# Mutational analysis of a minibinder against a putative HTH-type transcriptional regulator

The starting design was a 70-residue, three-helix minibinder, modelled with its first two helices lying against a putative HTH-type transcriptional regulator from Actinomadura macrotermitis. All structures and binding effects here were computed, not measured, and experiments might show otherwise.

Target sequence: MVGVQDPAERLGFLLWHLSQAFNIRAEHALAPLDLTLAQNSALMVLSAHPGASGAELARRCAVTAPAMGRAVDGLVKRGLVERSPRPGSRRIIGLWITSSGVALAERAQELLESIETEILGGFSPAEREEVRRYMVRLVVGAGVYSLT

Starting binder sequence: MTEREKMQKLLKKYKKEQRKLLKEQAKAPKPDEKLYLKWKKIQEKIDLVQTYLYLPGVDYEKTLKAIEKI

The predicted pose of the binder on its target:
Amino acid sequence: MVGVQDPAERLGFLLWHLSQAFNIRAEHALAPLDLTLAQNSALMVLSAHPGASGAELARRCAVTAPAMGRAVDGLVKRGLVERSPRPGSRRIIGLWITSSGVALAERAQELLESIETEILGGFSPAEREEVRRYMVRLVVGAGVYSLT
Amino acid sequence: MTEREKMQKLLKKYKKEQRKLLKEQAKAPKPDEKLYLKWKKIQEKIDLVQTYLYLPGVDYEKTLKAIEKI
Repeated sequence: MVGVQDPAERLGFLLWHLSQAFNIRAEHALAPLDLTLAQNSALMVLSAHPGASGAELARRCAVTAPAMGRAVDGLVKRGLVERSPRPGSRRIIGLWITSSGVALAERAQELLESIETEILGGFSPAEREEVRRYMVRLVVGAGVYSLT
Repeated sequence: MTEREKMQKLLKKYKKEQRKLLKEQAKAPKPDEKLYLKWKKIQEKIDLVQTYLYLPGVDYEKTLKAIEKI
């Protein structure tokens, strides 16, 4: 039968459900830290790419520039991120995670790693490596540029 | 060790170095140029290792050679 297929046979449906399952758990885990998903993504990316511009950050977090601007404004107000020109490229305003931002990002990472561990709990180390490889190939093939 | 296992160990090493630099940069009163340049070099190495580990058809020896030039 070609009409309505079993949802488990549809990659798009599986991706949707997995993303929702992760995001719901992540929002709950981050709420006590007073962090949105966008704000946590920004802290994660700035931990890997200190001095990123707002545009670079928005692309890597897969959110619109206006949404990233609002997320960053909130982080700056809390002293978790600062705006300052990049060394050697004065035309570029970089975003810099502060010591308070690093500490909060580390707490958030621990909580999110627990969620990932739950989701992957039935996988061997070799299978986890394989999943990671295929997921990277999928996001690269889909034109996503926000890999860490 | 396999070639893949060697790259995985390099990734762990570079990420540890990068974490240390992140904490030093976060303590600086202004963005420090030497720390930023060190960060960029380590990130270039990480990018090369991750390309090898996660994308198909990436040559091990060419990856090592590129890392050594950084």

On binder helix 1, Arg4 formed a salt bridge with target Glu129, Arg19 and Lys23 paired with target Glu106, and Leu22 and Ala26 sat near target Val102 and Thr98, respectively. Binder Gln25, Pro31 and Tyr36 gathered around target Trp96. Farther along, binder Trp39 lay against target Pro50, and binder Tyr54 against the target helix carrying Val136. Each design below was made from the best one so far, called the parent.

## 1. Binder positions 19, 22 and 26

With aspartate in place of Arg19, histidine in place of Leu22 and glycine in place of Ala26, the binder was predicted to bind far more loosely. It could not be placed reliably, so only the old contacts offered clues. Aspartate may have repelled target Glu106, histidine put a polar ring where leucine had met target Ile97 and Val102, and glycine tends to destabilize helices. The parent was kept.

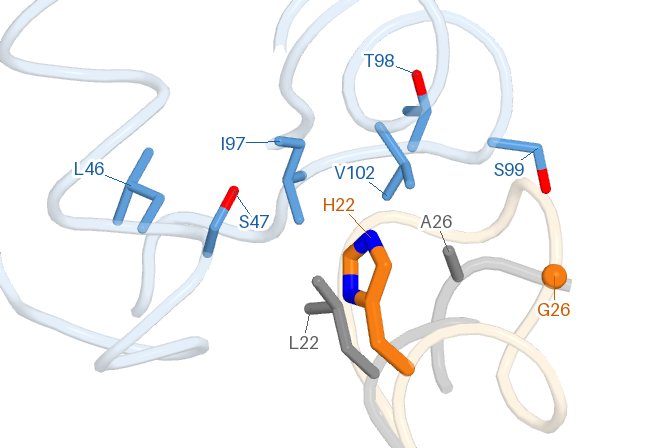
Histidine in place of Leu22 and glycine in place of Ala26, overlaid on the parent's pose near target Ile97, Thr98 and Val102, with old side chains gray, new ones orange and target residues blue. Throughout, dashed lines are the polar contacts of just the one model drawn; only those that persist from model to model count as bonds in the text.

## 2. Binder positions 38 and 65

The mutations were glutamate in place of both Lys38 and Lys65, and the predicted hold on the target was neither tighter nor looser. Neither position engaged the target consistently before or after, which probably explains why charge reversal was tolerated, although binder Lys23 lost contact with target Val102. The mutations were not carried forward.

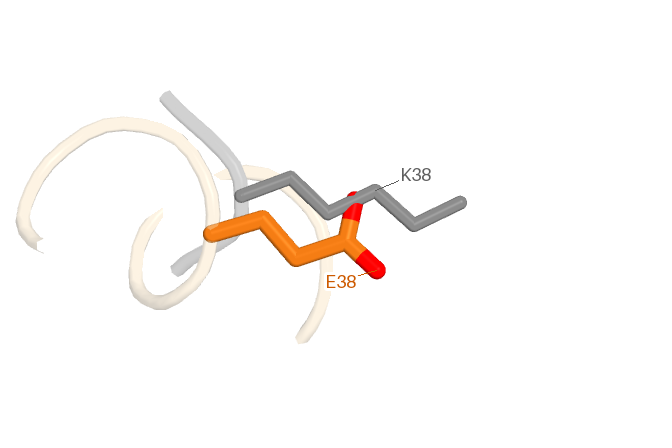
Glutamate in place of Lys38, with no target residue near enough to draw.

## 3. Binder positions 4 and 36

Binding with tryptophan in place of Arg4 and glutamine in place of Tyr36 was predicted to be reduced. Tryptophan touched target Glu129 but could not replace the salt bridge. Glutamine still met target Trp96 but gave up tyrosine's hydrogen bond to target Arg86 and its packing against Arg86 and Pro87. Binder Gln43 also left target His49. Either mutation could have been responsible, and both were dropped.

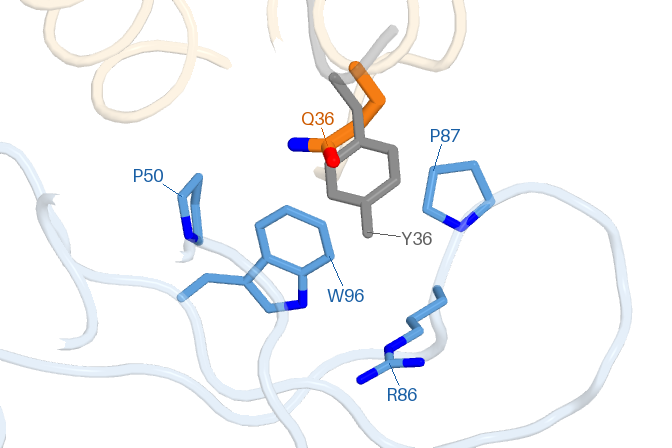
Glutamine in place of Tyr36, with target Arg86, Pro87 and Trp96.

## 4. Binder positions 32, 33 and 36

With tryptophan in place of both Asp32 and Glu33, and glutamine in place of Tyr36, the modelled interface became much weaker. No dependable binding arrangement emerged. All three original residues had lain near target Pro87, binder Asp32 only grazing it. Bulky indoles may have crowded that loop, compounding the loss of tyrosine. The parent stood.

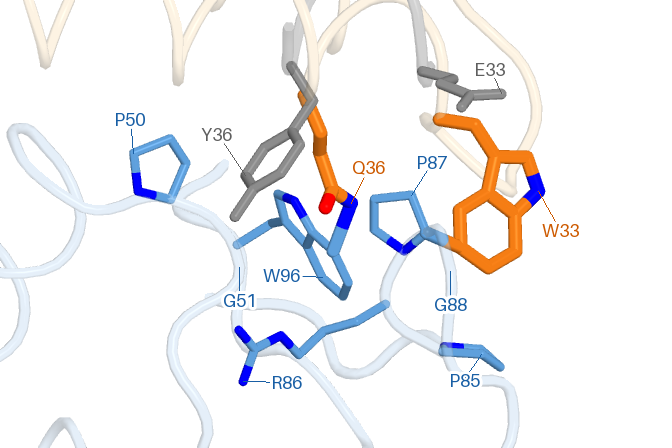
Glutamine in place of Tyr36 and tryptophan in place of Glu33, with target Arg86, Pro87 and Trp96.

## 5. Binder positions 19 and 26

Next to the parent, the design with glutamine in place of Arg19 and lysine in place of Ala26 was predicted to bind far worse. Its position on the target was uncertain. Neutral glutamine cannot form a salt bridge with target Glu106, and lysine may have fitted poorly where alanine had closely approached target Thr98 and Ser99. Neither was retained.

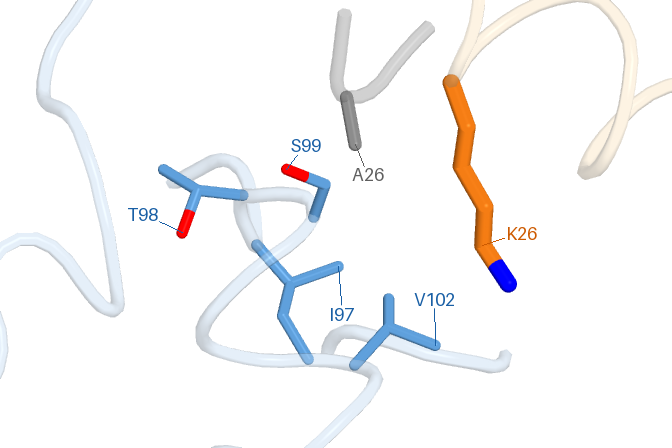
Lysine in place of Ala26, with target Ile97, Thr98, Ser99 and Val102.

## 6. Binder positions 7 and 18

With alanine in place of Met7 and arginine in place of Gln18, the binder was predicted to bind far more tightly. Glutamine had only brushed target Ala48, whereas the longer arginine packed against it. Position 7 made no lasting contact in either form. The added packing may have helped, but it hardly explained so large a gain, and neither mutation was tested alone. This design became the parent.

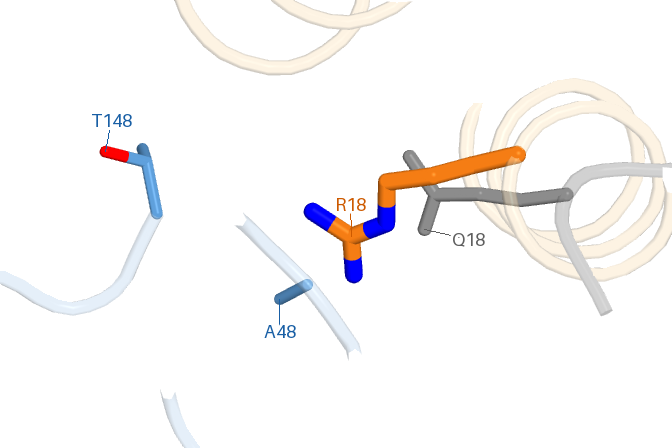
Arginine in place of Gln18, with target Ala48 and Thr148.

## 7. Binder positions 24 and 38

The mutations were alanine in place of Glu24 and glutamate in place of Lys38, and the computed hold on the target was about the same. Both positions stayed out of steady contact, again suggesting that charges outside the interface mattered little. The parent was unchanged.

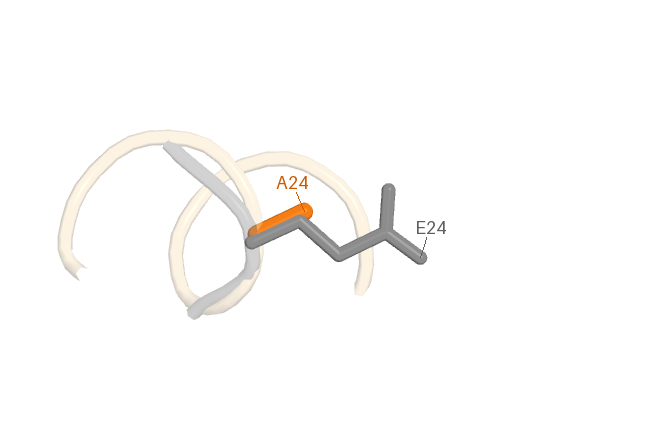
Alanine in place of Glu24, with no target residue near enough to draw.

## 8. Binder positions 25 and 31

Predicted binding with phenylalanine in place of Gln25 and arginine in place of Pro31 was greatly reduced. Phenylalanine added contact with target Pro50, and arginine formed a salt bridge with target Glu82 but left target Pro87. Binder Gln50 and Tyr54 also gained contacts. However, binder Arg19 lost its salt bridge, and binder Arg18 and Leu22 parted from target Ala48 and Val102, respectively. The gains seemingly came at the expense of how helix 1 was seated, and the design was set aside.

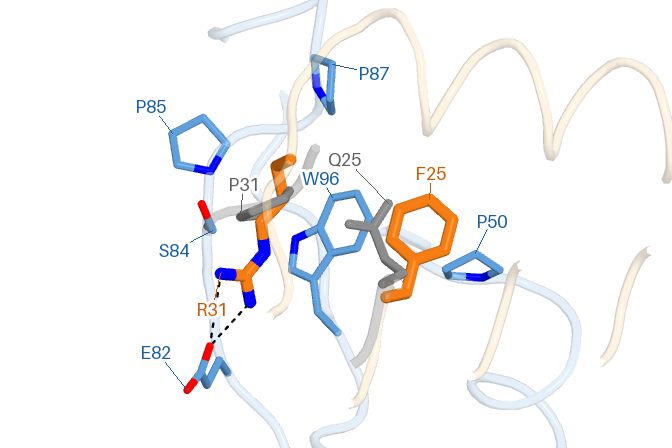
Arginine in place of Pro31 and phenylalanine in place of Gln25, with target Pro50, Glu82, Pro87 and Trp96.

## 9. Binder positions 8, 29 and 39

With lysine in place of both Gln8 and Pro29, and methionine in place of Trp39, the modelled interface became stronger. Binder Lys8 turned a marginal contact with target Glu129 into a salt bridge, and binder Arg4 regained its own bridge there. Methionine kept target Pro50 but gave up tryptophan's contact with target His49 and hydrogen bond to the target Ala48 backbone. Position 29 remained outside the interface.

Elsewhere, binder Asp47 and Leu55 gained packing on target Leu147 and Arg137, respectively, while binder Lys23 lost its salt bridge and binder Tyr36 left target Pro87. Charge pairing at target Glu129 plausibly contributed, though it was not isolated. This design became the parent.

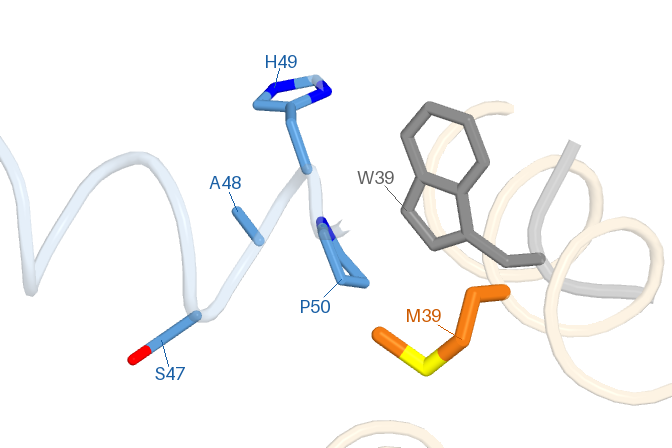
Methionine in place of Trp39, with target Ser47, Ala48, His49 and Pro50.

## 10. Binder positions 27 and 31

Next to the parent, the design with tyrosine in place of Lys27 and glycine in place of Pro31 was predicted to bind worse. Proline had nestled against target Ser84, Pro87 and Trp96, whereas glycine merely skimmed Pro87 and probably loosened the binder loop. Tyrosine rested on target Ser99, but binder Ala26 lost its backbone hydrogen bond to that serine. The parent was kept.

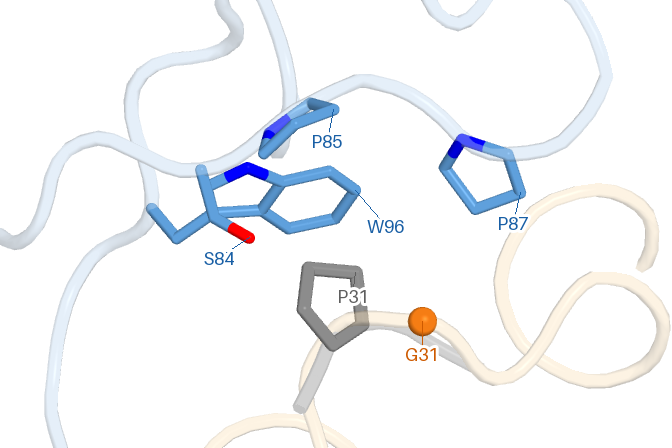
Glycine in place of Pro31, with target Ser84, Pro87 and Trp96.

## 11. Binder positions 31, 50 and 55

With glutamine in place of Pro31, glutamate in place of Gln50 and isoleucine in place of Leu55, the binder was predicted to bind far more loosely. No trustworthy complex was obtained. Losing the proline ring was a plausible cause, but the other mutations added a charge near target Leu147 and reshaped a side chain that had rested on target Arg137 and Leu147. None was carried forward.

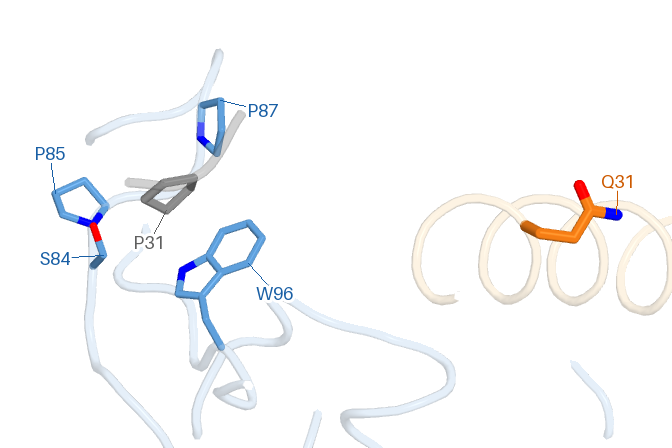
Glutamine in place of Pro31, overlaid on the parent's pose near target Ser84, Pro87 and Trp96.

## 12. Binder positions 39 and 56

The mutations were leucine in place of Met39 and alanine in place of Pro56, and the predicted hold was essentially unchanged. Leucine met target Pro50 as methionine had, suggesting that either hydrophobic chain served. Alanine scarcely reached target Arg137, a loss perhaps offset by a backbone hydrogen bond between binder Tyr54 and that arginine, and by binder Leu22 reaching target Pro50 and Ile97. The parent stood.

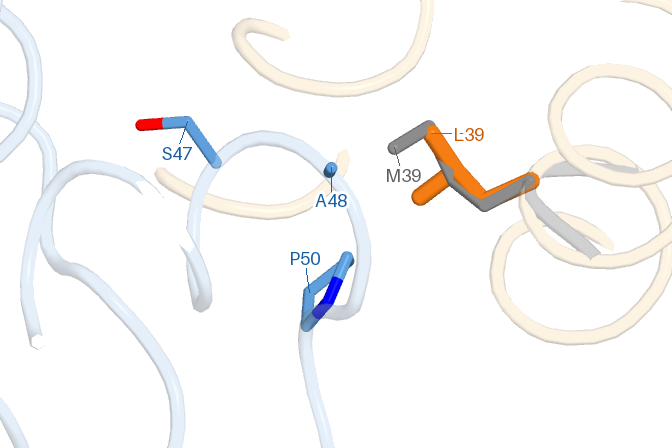
Leucine in place of Met39, with target Ser47, Ala48 and Pro50.

## 13. Binder positions 25, 26 and 33

Computed binding with phenylalanine in place of Gln25, serine in place of Ala26 and tryptophan in place of Glu33 was sharply reduced. Phenylalanine added packing on target Pro50, serine a hydrogen bond to target Ser99, and tryptophan packing on target Gly88. Yet binder Pro31 left target Ser84 and Pro87, and binder Tyr36, although regaining target Pro87, lost its hydrogen bond to target Arg86. The added bulk may have disturbed the fit between the loops. The design was dropped.

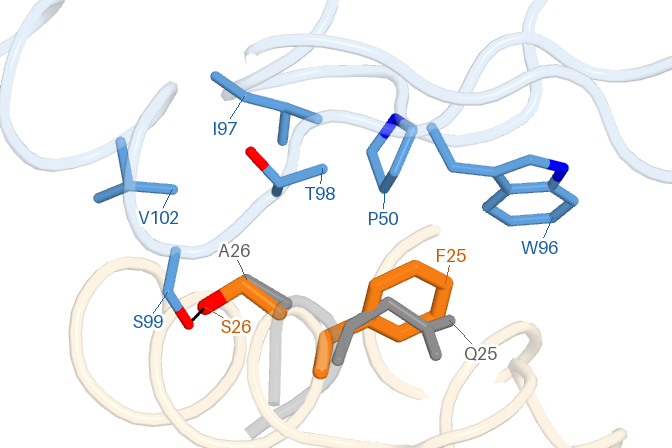
Serine in place of Ala26 and phenylalanine in place of Gln25, with target Pro50, Trp96, Thr98 and Ser99.

## 14. Binder positions 18 and 54

With leucine in place of Arg18 and glutamine in place of Tyr54, the modelled interface became much weaker. Leucine still met target Ala48, while glutamine kept target Val136 but lost target Arg132. Binder Asp47 also left target Leu147 and Thr148, and binder Leu55 left target Arg137. The tyrosine ring may have supported this whole patch, although losing arginine's charge could also have mattered. The parent was kept.

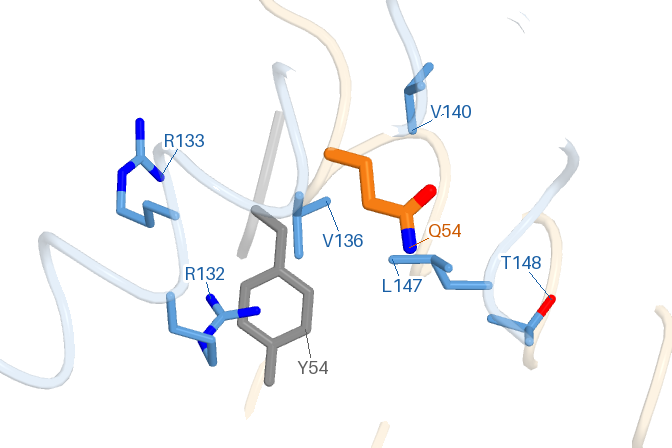
Glutamine in place of Tyr54, with target Arg132, Val136, Leu147 and Thr148.

## 15. Binder positions 31 and 63

Next to the parent, the design with arginine in place of Pro31 and valine in place of Thr63 was predicted to bind far worse. It had no well-defined placement. Binder Thr63 had lain outside the interface, making the lost proline the likelier cause, though an effect of valine on the fold was not excluded. Neither mutation was retained.

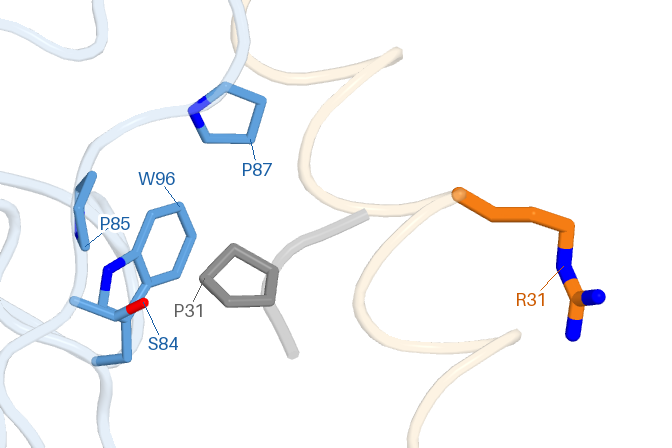
Arginine in place of Pro31, overlaid on the parent's pose near target Ser84, Pro87 and Trp96.

## 16. Binder positions 4, 23 and 26

With threonine in place of Arg4, tyrosine in place of Lys23 and isoleucine in place of Ala26, the binder was predicted to bind more loosely. Threonine forfeited the salt bridge to target Glu129, and tyrosine only grazed target Val102 and Glu106. Isoleucine touched target Thr98 and Ser99 without the backbone hydrogen bond, and binder Leu22 left target Val102, perhaps because the added bulk held the helix away. The parent stood.

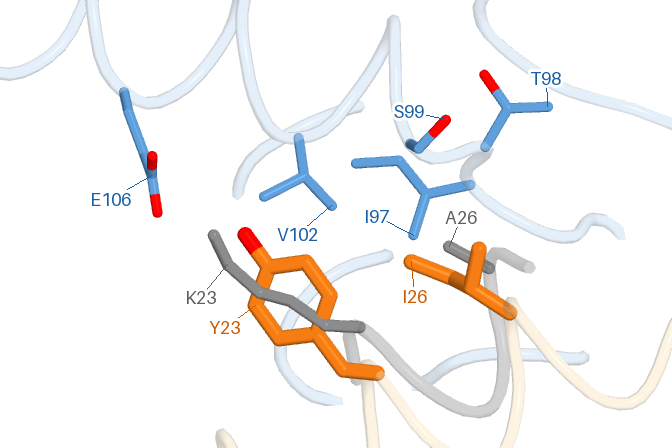
Isoleucine in place of Ala26 and tyrosine in place of Lys23, with target Thr98, Ser99, Val102 and Glu106.

## 17. Binder positions 18, 31 and 47

Predicted binding with lysine in place of both Arg18 and Pro31, and serine in place of Asp47, was greatly reduced. The complex was too uncertain to assign contacts. Lysine conserved the charge at position 18, so the likelier causes were the missing proline and removal of the aspartate that had met target Leu147 and Thr148. The design was set aside.

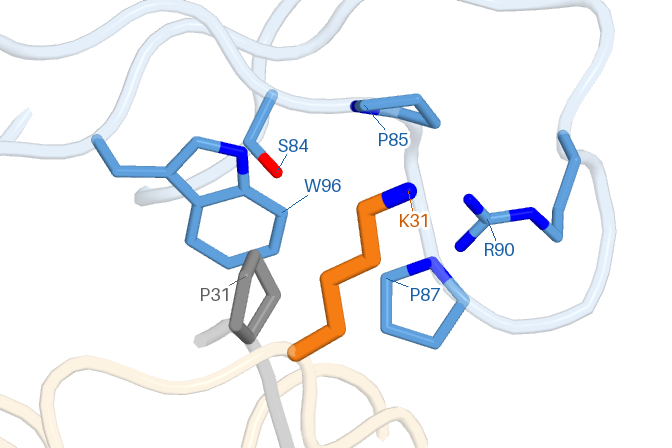
Lysine in place of Pro31, overlaid on the parent's pose near target Ser84, Pro87, Arg90 and Trp96.

## The final design and what the predictions favored

Design 9 was the best overall, with a confidently modelled interface and far better predicted binding than the start. It carried alanine in place of Met7, lysine in place of Gln8 and Pro29, arginine in place of Gln18 and methionine in place of Trp39.

Final binder sequence: MTEREKAKKLLKKYKKERRKLLKEQAKAKKPDEKLYLKMKKIQEKIDLVQTYLYLPGVDYEKTLKAIEKI

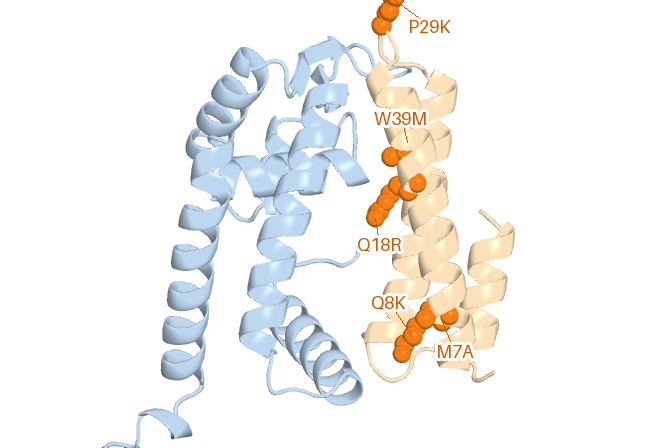
The final complex, with the target pale blue, the binder pale orange and side chains that differ from the start as orange spheres.

Because mutations always came in groups, preferences at single positions remained inferences. The most consistent was for proline at binder position 31, against target Ser84, Pro87 and Trp96; every design replacing it was predicted to bind less well. Nearby, the predictions favored binder Tyr36, offering a ring and hydrogen bond to target Arg86, a small alanine at 26 beside target Thr98 and Ser99, and hydrophobic Leu22 on target Val102.

They also favored positive side chains at binder positions 4 and 8 for target Glu129 and at 19 for target Glu106, arginine at 18 against target Ala48, methionine or leucine at 39 on target Pro50, and tyrosine at 54 against target Arg132 and Val136. Charge changes at binder positions 24, 38 and 65 were tolerated. The changes to avoid, on these predictions, were removing the favored salt bridges, trading the interface tyrosines for glutamine, replacing binder Ala26 or Pro31, and adding bulky aromatics at binder positions 25 or 33, even where new contacts formed.